Student: What is the target?

Tutor: A helix-turn-helix protein from Betaproteobacteria, possibly just one domain of it. The site is a largely helical surface, with hydrophobic patches among charged residues.

Student: Here is the target sequence: MKLTPYGLCVRKIRLELGLALKDMAASLSVSSAYLSSIELGEKALSYKIGDQALAFLAPKISVEQYDELQTALAQSMKAVPVSELQVDERNLVAAFARKMSDGKGVPEEVLKWLKSGEVDDSH

And the starting binder: SVNAPGALMLILSMLRSAKSRESLVDYIEDAFELVEGEEAAERFRAEYEKVKARGDDAAQRQFIIDSLVDFGMALMESKDGPRVASEMYRRMRQ

Here is the predicted structure of the unmutated complex.
Amino acid sequence: MKLTPYGLCVRKIRLELGLALKDMAASLSVSSAYLSSIELGEKALSYKIGDQALAFLAPKISVEQYDELQTALAQSMKAVPVSELQVDERNLVAAFARKMSDGKGVPEEVLKWLKSGEVDDSH
Amino acid sequence: SVNAPGALMLILSMLRSAKSRESLVDYIEDAFELVEGEEAAERFRAEYEKVKARGDDAAQRQFIIDSLVDFGMALMESKDGPRVASEMYRRMRQ
């Protein structure tokens, strides 16, 4: 099983910080097994977990590490499920997507990333 | 620079982290100061106060959403974006 870009990045950061998977899982209020499965690509990396991971790690790492982590998250996230967002959050996502498309062309990769919880499992 | 998923994650985190509308406005003011400087922060605050003075709750909510999006765009265009994003996360954790 291959680590996702997120899984590789986060495991390297935890090693440098001297943190165990268990410590991070506890802070994110998830089981170690669940967090590990996300890192291994066995379960989808959700926006919620990505946000929690950033919030937990960002104050502990350098700007360079943050940029690497942000990039890894973007590469590893499949979609932002609408069902995980509150009304205000959904309004923000819609407004952001609309602004991104002001130039009459939203890149296909951006559209896939912004896709709601109705993401097709066809692949 | 900060990519689109990263910018979206930060502005969603700002919305989620704030304990009140006024706290969120404070975050956005700080964000504009970090990414565009004091004058941009002052313009944002002044415009918010005008919208607030109208007493229209829906207008205030919409102005805040639009401002978060504008910050996200500025963040993506800034070469200092990663540093600004890291600083905003740090402030929201304290």

Tutor: Binder helix 1 runs across the site, from target F96 and W113 to Y47 and D51. Helix 4 also covers F96, while helix 5 lies near target A58 and Y66. All structures and binding effects here are a model's predictions, not measurements.

Student: Before L12Y goes on an order sheet, does it hurt binding?

Tutor: Yes, predicted binding suffers badly. In helix 1, L12 nestles among target Y47, E89, L92 and V93. With tyrosine, the model cannot place the binder reliably, perhaps because the ring is too bulky. The starting design remains the running best.

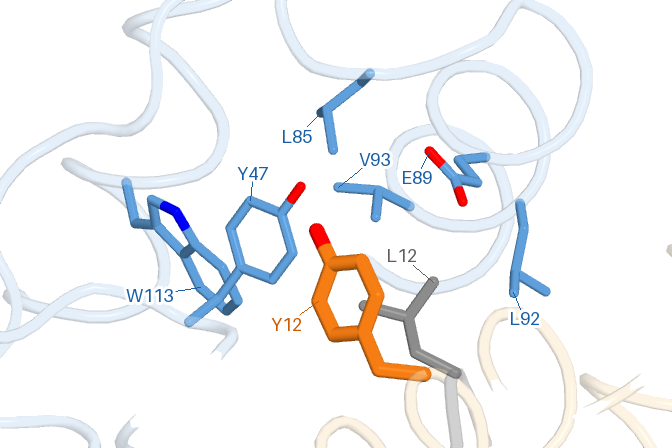
L12Y near target Y47, E89, L92 and V93, with the old side chain gray, the new one orange and target residues blue. Here and below, any dashes link polar atoms that lie close in one sampled model; the description keeps to bonds found in a majority of the models.

Student: Would you expect I11L to destabilise the complex?

Tutor: No, it is predicted to stabilise it, and joins the running best. Both side chains rest against target L92 and F96, so local contacts don't explain the gain. The binder may settle differently: its S1 gains a hydrogen bond to target Q70, and its S86 one to the target's A58 backbone.

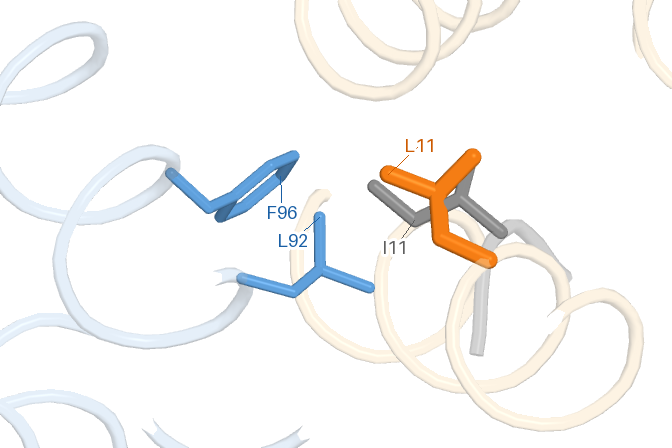
I11L beside target L92 and F96.

Student: Would leaving out L68F mean missing a better binder?

Tutor: No, predicted binding declines, so leucine stays. Either residue at this helix 4 position touches target L92, but with phenylalanine, binder L12 loses its own contact with L92. The larger ring may disturb the neighbouring packing.

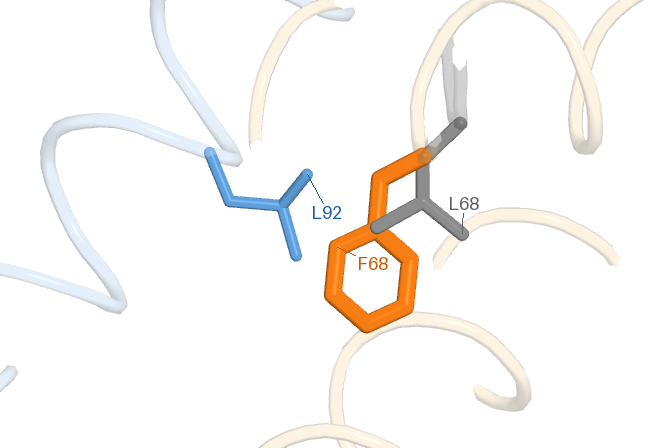
L68F beside target L92.

Student: Does L8Q push affinity up or down?

Tutor: Down, the model says, so it is set aside. L8, in helix 1, sits against target V93, F96, W113 and L114. Glutamine loses L114, and binder A4 and M73 lose F96. A polar amide probably suits this greasy pocket poorly.

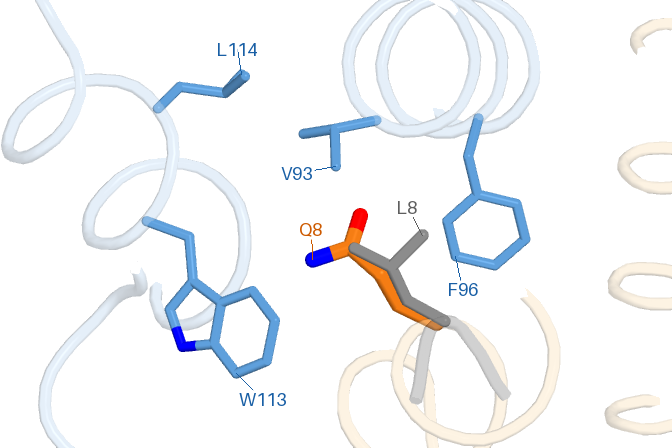
L8Q among target V93, F96, W113 and L114.

Student: Statement: S86K would impair recognition of the target. True?

Tutor: Not true; predicted recognition improves greatly, and the running best takes it on. In helix 5, serine only hydrogen-bonds to the target's A58 backbone. Lysine keeps that bond, adds one to the I61 backbone and lies along target A58, S62, V63 and Y66. Its length probably lets the amine reach backbone oxygens while its carbons cover the surface.

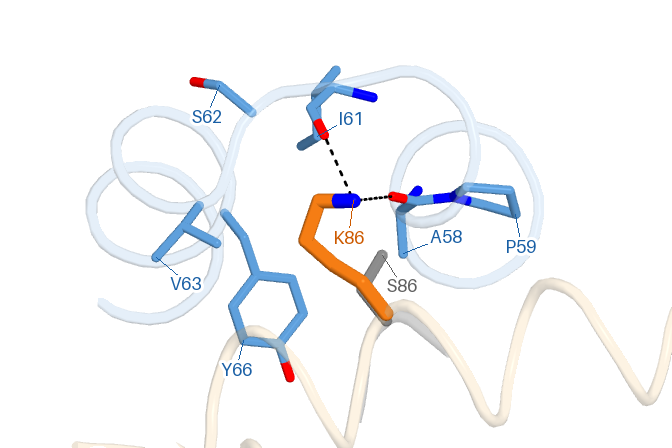
S86K with target A58, I61, S62, V63 and Y66.

Student: Does L15F hurt binding?

Tutor: No, it is essentially neutral in the prediction, and is not kept. L15, in helix 1, touches target D88 and E89, while phenylalanine touches only D88. These acidic neighbours probably offer a larger hydrophobic group little.

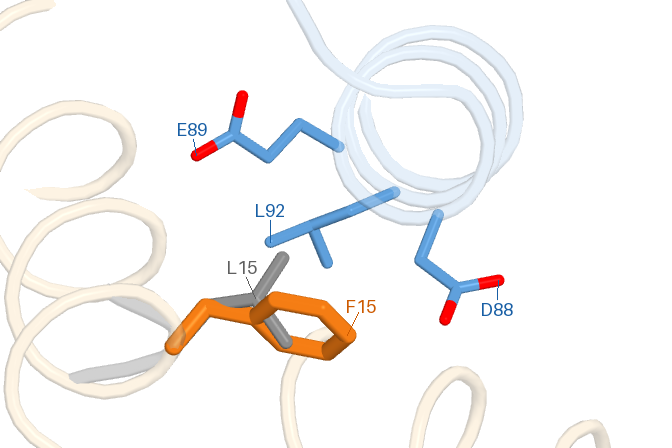
L15F near target D88, E89 and L92.

Student: Would L8F destabilise the complex?

Tutor: Yes, the model expects severe destabilisation, so L8 stays. Phenylalanine keeps leucine's partners and adds target L92, but binder A7 loses target F96 and binder L12 loses target V93. The ring may wedge helix 1 away. Taken with L8Q, this suggests the pocket selects for size as well as hydrophobicity.

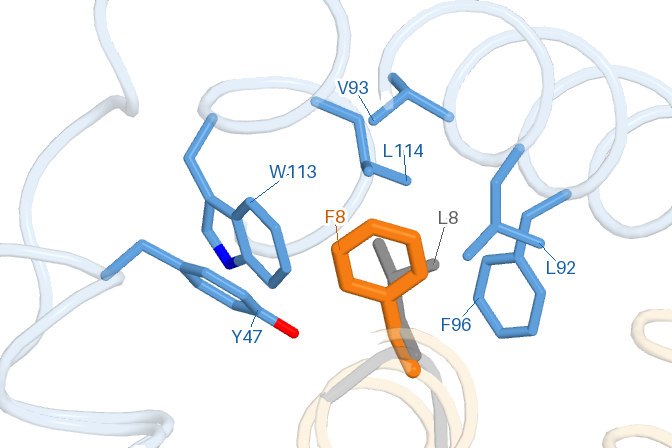
L8F among target L92, V93, F96, W113 and L114.

Student: If I skip G6R, do I miss a better binder?

Tutor: No, predicted binding falls sharply, so glycine remains. G6, early in helix 1, only grazes target Y66 and Q70. Arginine forms a salt bridge with target D67, hydrogen-bonds to T71 and leans on Q70. However, binder S1 and N3 lose their hydrogen bonds to Q70. Making room for arginine may cost more than its new bonds repay.

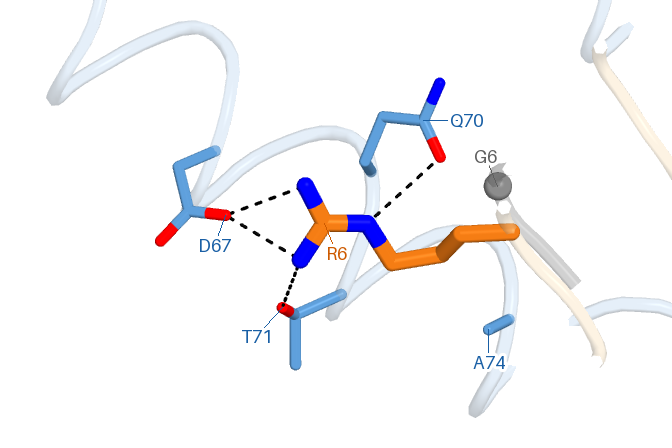
G6R near target D67, Q70 and T71.

Student: Which way does L12N move affinity?

Tutor: Down in the prediction, so leucine is retained. Asparagine hydrogen-bonds to target Y47 and still touches E89, but gives up L92 and V93, and binder R16 loses its bond to Y47. Since tyrosine also fares poorly, this spot seems to need a medium-sized hydrophobic residue.

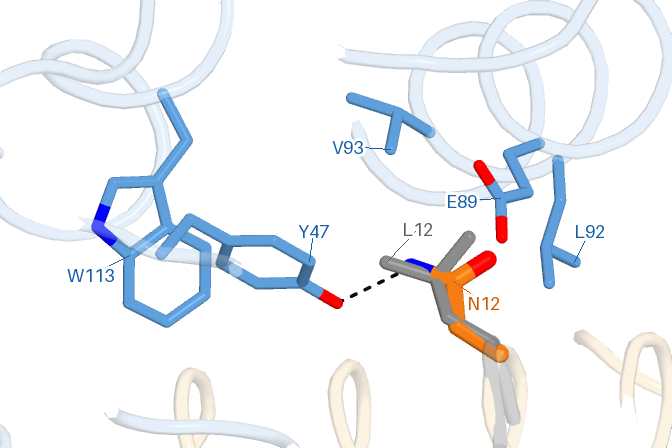
L12N near target Y47, E89, L92 and V93.

Student: Statement: P5Q would impair recognition. True?

Tutor: Not true; modelled recognition improves, making this candidate the running best. Near the start of helix 1, proline touches target A74 and E109. Glutamine keeps A74 and trades E109 for W113. Its longer, flexible side chain may fit better, though that small exchange leaves the cause uncertain.

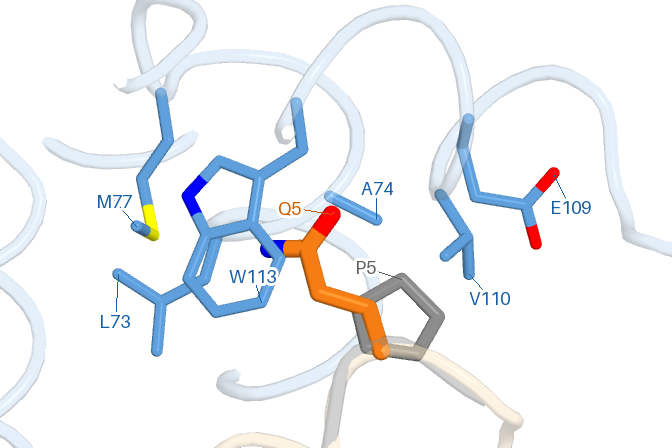
P5Q near target A74, E109 and W113.

Student: Would binding suffer with L15A?

Tutor: No, the prediction is about level, and the running best is unchanged. Leucine here touches target D88, E89 and L92, whereas alanine makes no lasting contact, and binder R16 loses target Y47. With both larger and smaller residues tolerated, position 15 seems to contribute little.

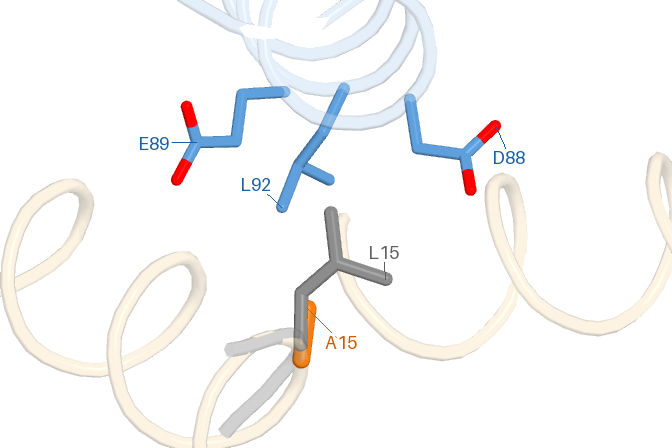
L15A near target D88, E89 and L92.

Student: Would you expect R54E to destabilise the complex?

Tutor: No, predicted stability stays about the same, and the edit is not adopted. Neither residue at this helix 3 position is in steady contact with the target, which probably explains why reversing the charge matters so little.

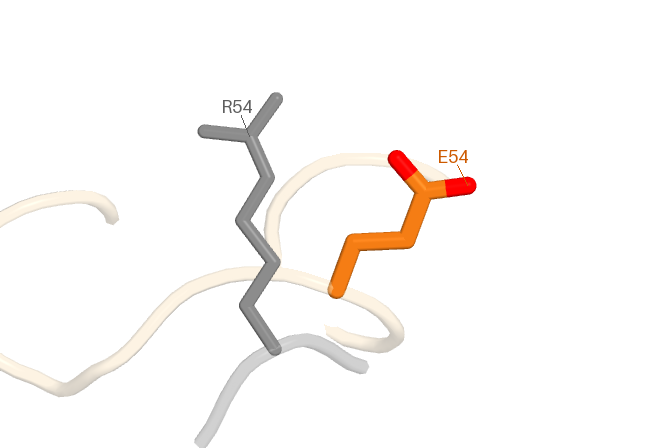
R54E, with no target residue close enough to be drawn.

Student: Would dropping L11Q mean missing a better binder?

Tutor: No, it is predicted to bind about the same, so L11 stays. Glutamine still meets target L92 and F96, though binder A7 loses F96. Position 11 tolerates an amide that position 8 does not, perhaps because it is less enclosed. Hydrophobicity alone therefore seems not to explain the I11L gain.

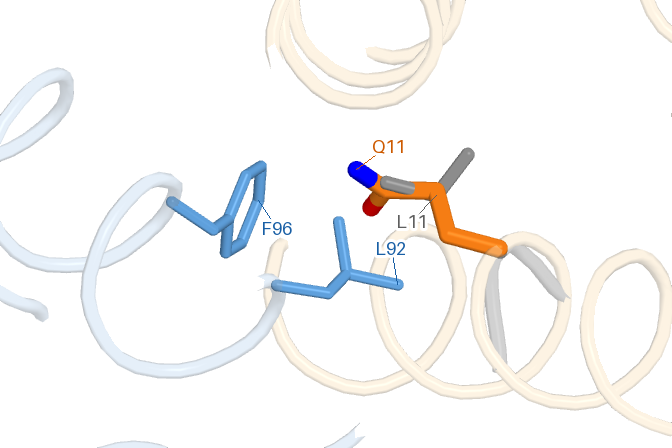
L11Q beside target L92 and F96.

Student: What is your view of R90F: affinity up or down?

Tutor: Neither, by the prediction, so arginine remains. Both side chains at this helix 5 position rest on target P59. Either a ring or arginine's carbon chain can presumably supply that contact.

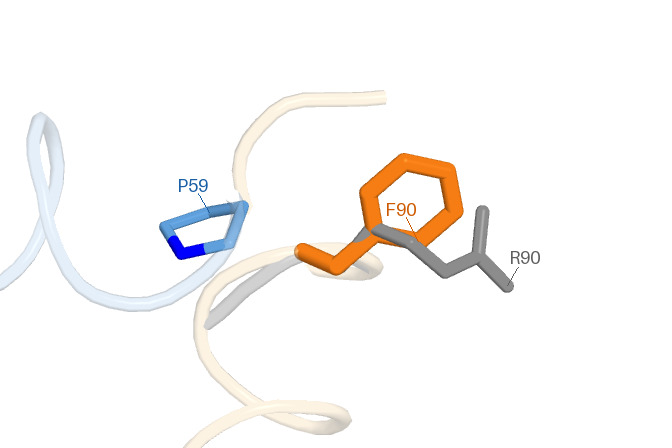
R90F beside target P59.

Student: Statement: S13R would impair recognition. True?

Tutor: Not true; recognition is predicted to improve, and the edit enters the running best. In helix 1, serine hydrogen-bonds to target D51. Arginine makes this a salt bridge, although binder M9 loses target G50. Matching the acid with a positive charge is the likely benefit.

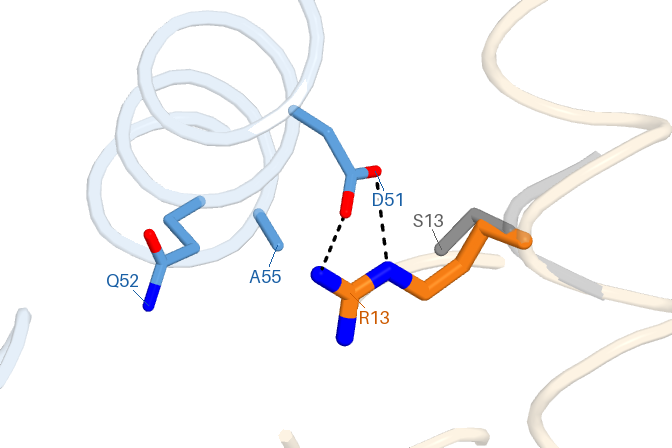
S13R near target D51, Q52 and A55.

Student: Does A4L hurt binding?

Tutor: No, it is computed to be essentially neutral, and is left out. At the start of helix 1, alanine just brushes target F96 and M100. Leucine presses against both and reaches V110, but binder A7 loses target F96 and binder L12 loses target L92. Gains and losses may cancel.

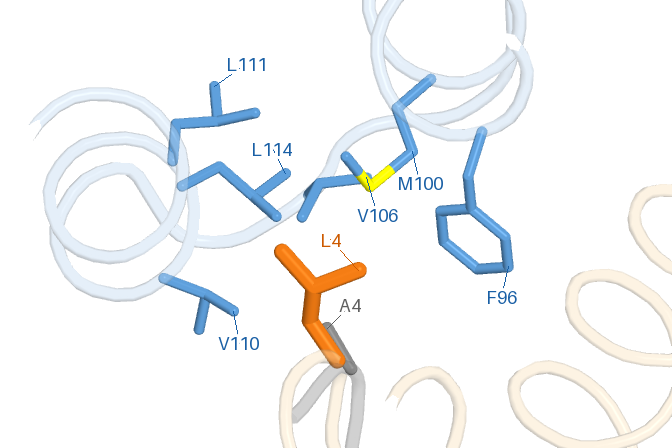
A4L near target F96, M100 and V110.

Student: Which design comes out best overall?

Tutor: The one carrying P5Q+I11L+S13R+S86K. It has a confidently modelled interface and is predicted to bind far better than the start.

Its sequence is: SVNAQGALMLLLRMLRSAKSRESLVDYIEDAFELVEGEEAAERFRAEYEKVKARGDDAAQRQFIIDSLVDFGMALMESKDGPRVAKEMYRRMRQ

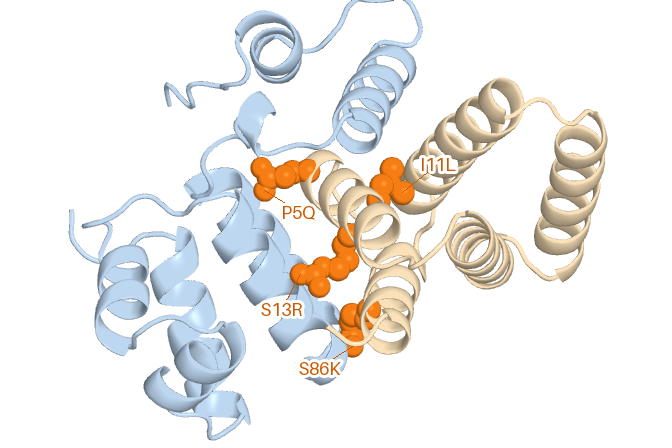
The whole final complex, with the target pale blue, the binder pale orange and side chains that differ from the start as orange spheres.

Student: So what does this target want from a binder?

Tutor: The predictions favor leucine at binder positions 8 and 12, against the surface formed by target Y47, L92, V93, F96 and W113. Both the polar and the aromatic replacements fare worse there. Leucine is also preferred to phenylalanine at 68 and to isoleucine at 11, where glutamine is tolerated.

Around that core, they favor long polar side chains: lysine at 86 for the target's A58 and I61 backbone, arginine at 13 for target D51, and glutamine at 5 beside target A74. Binder positions 4, 15, 54 and 90 seem indifferent to the edits tried.

They argue against bulk that disturbs existing contacts, such as phenylalanine at 8 or arginine at 6, even when the new side chain makes more contacts of its own.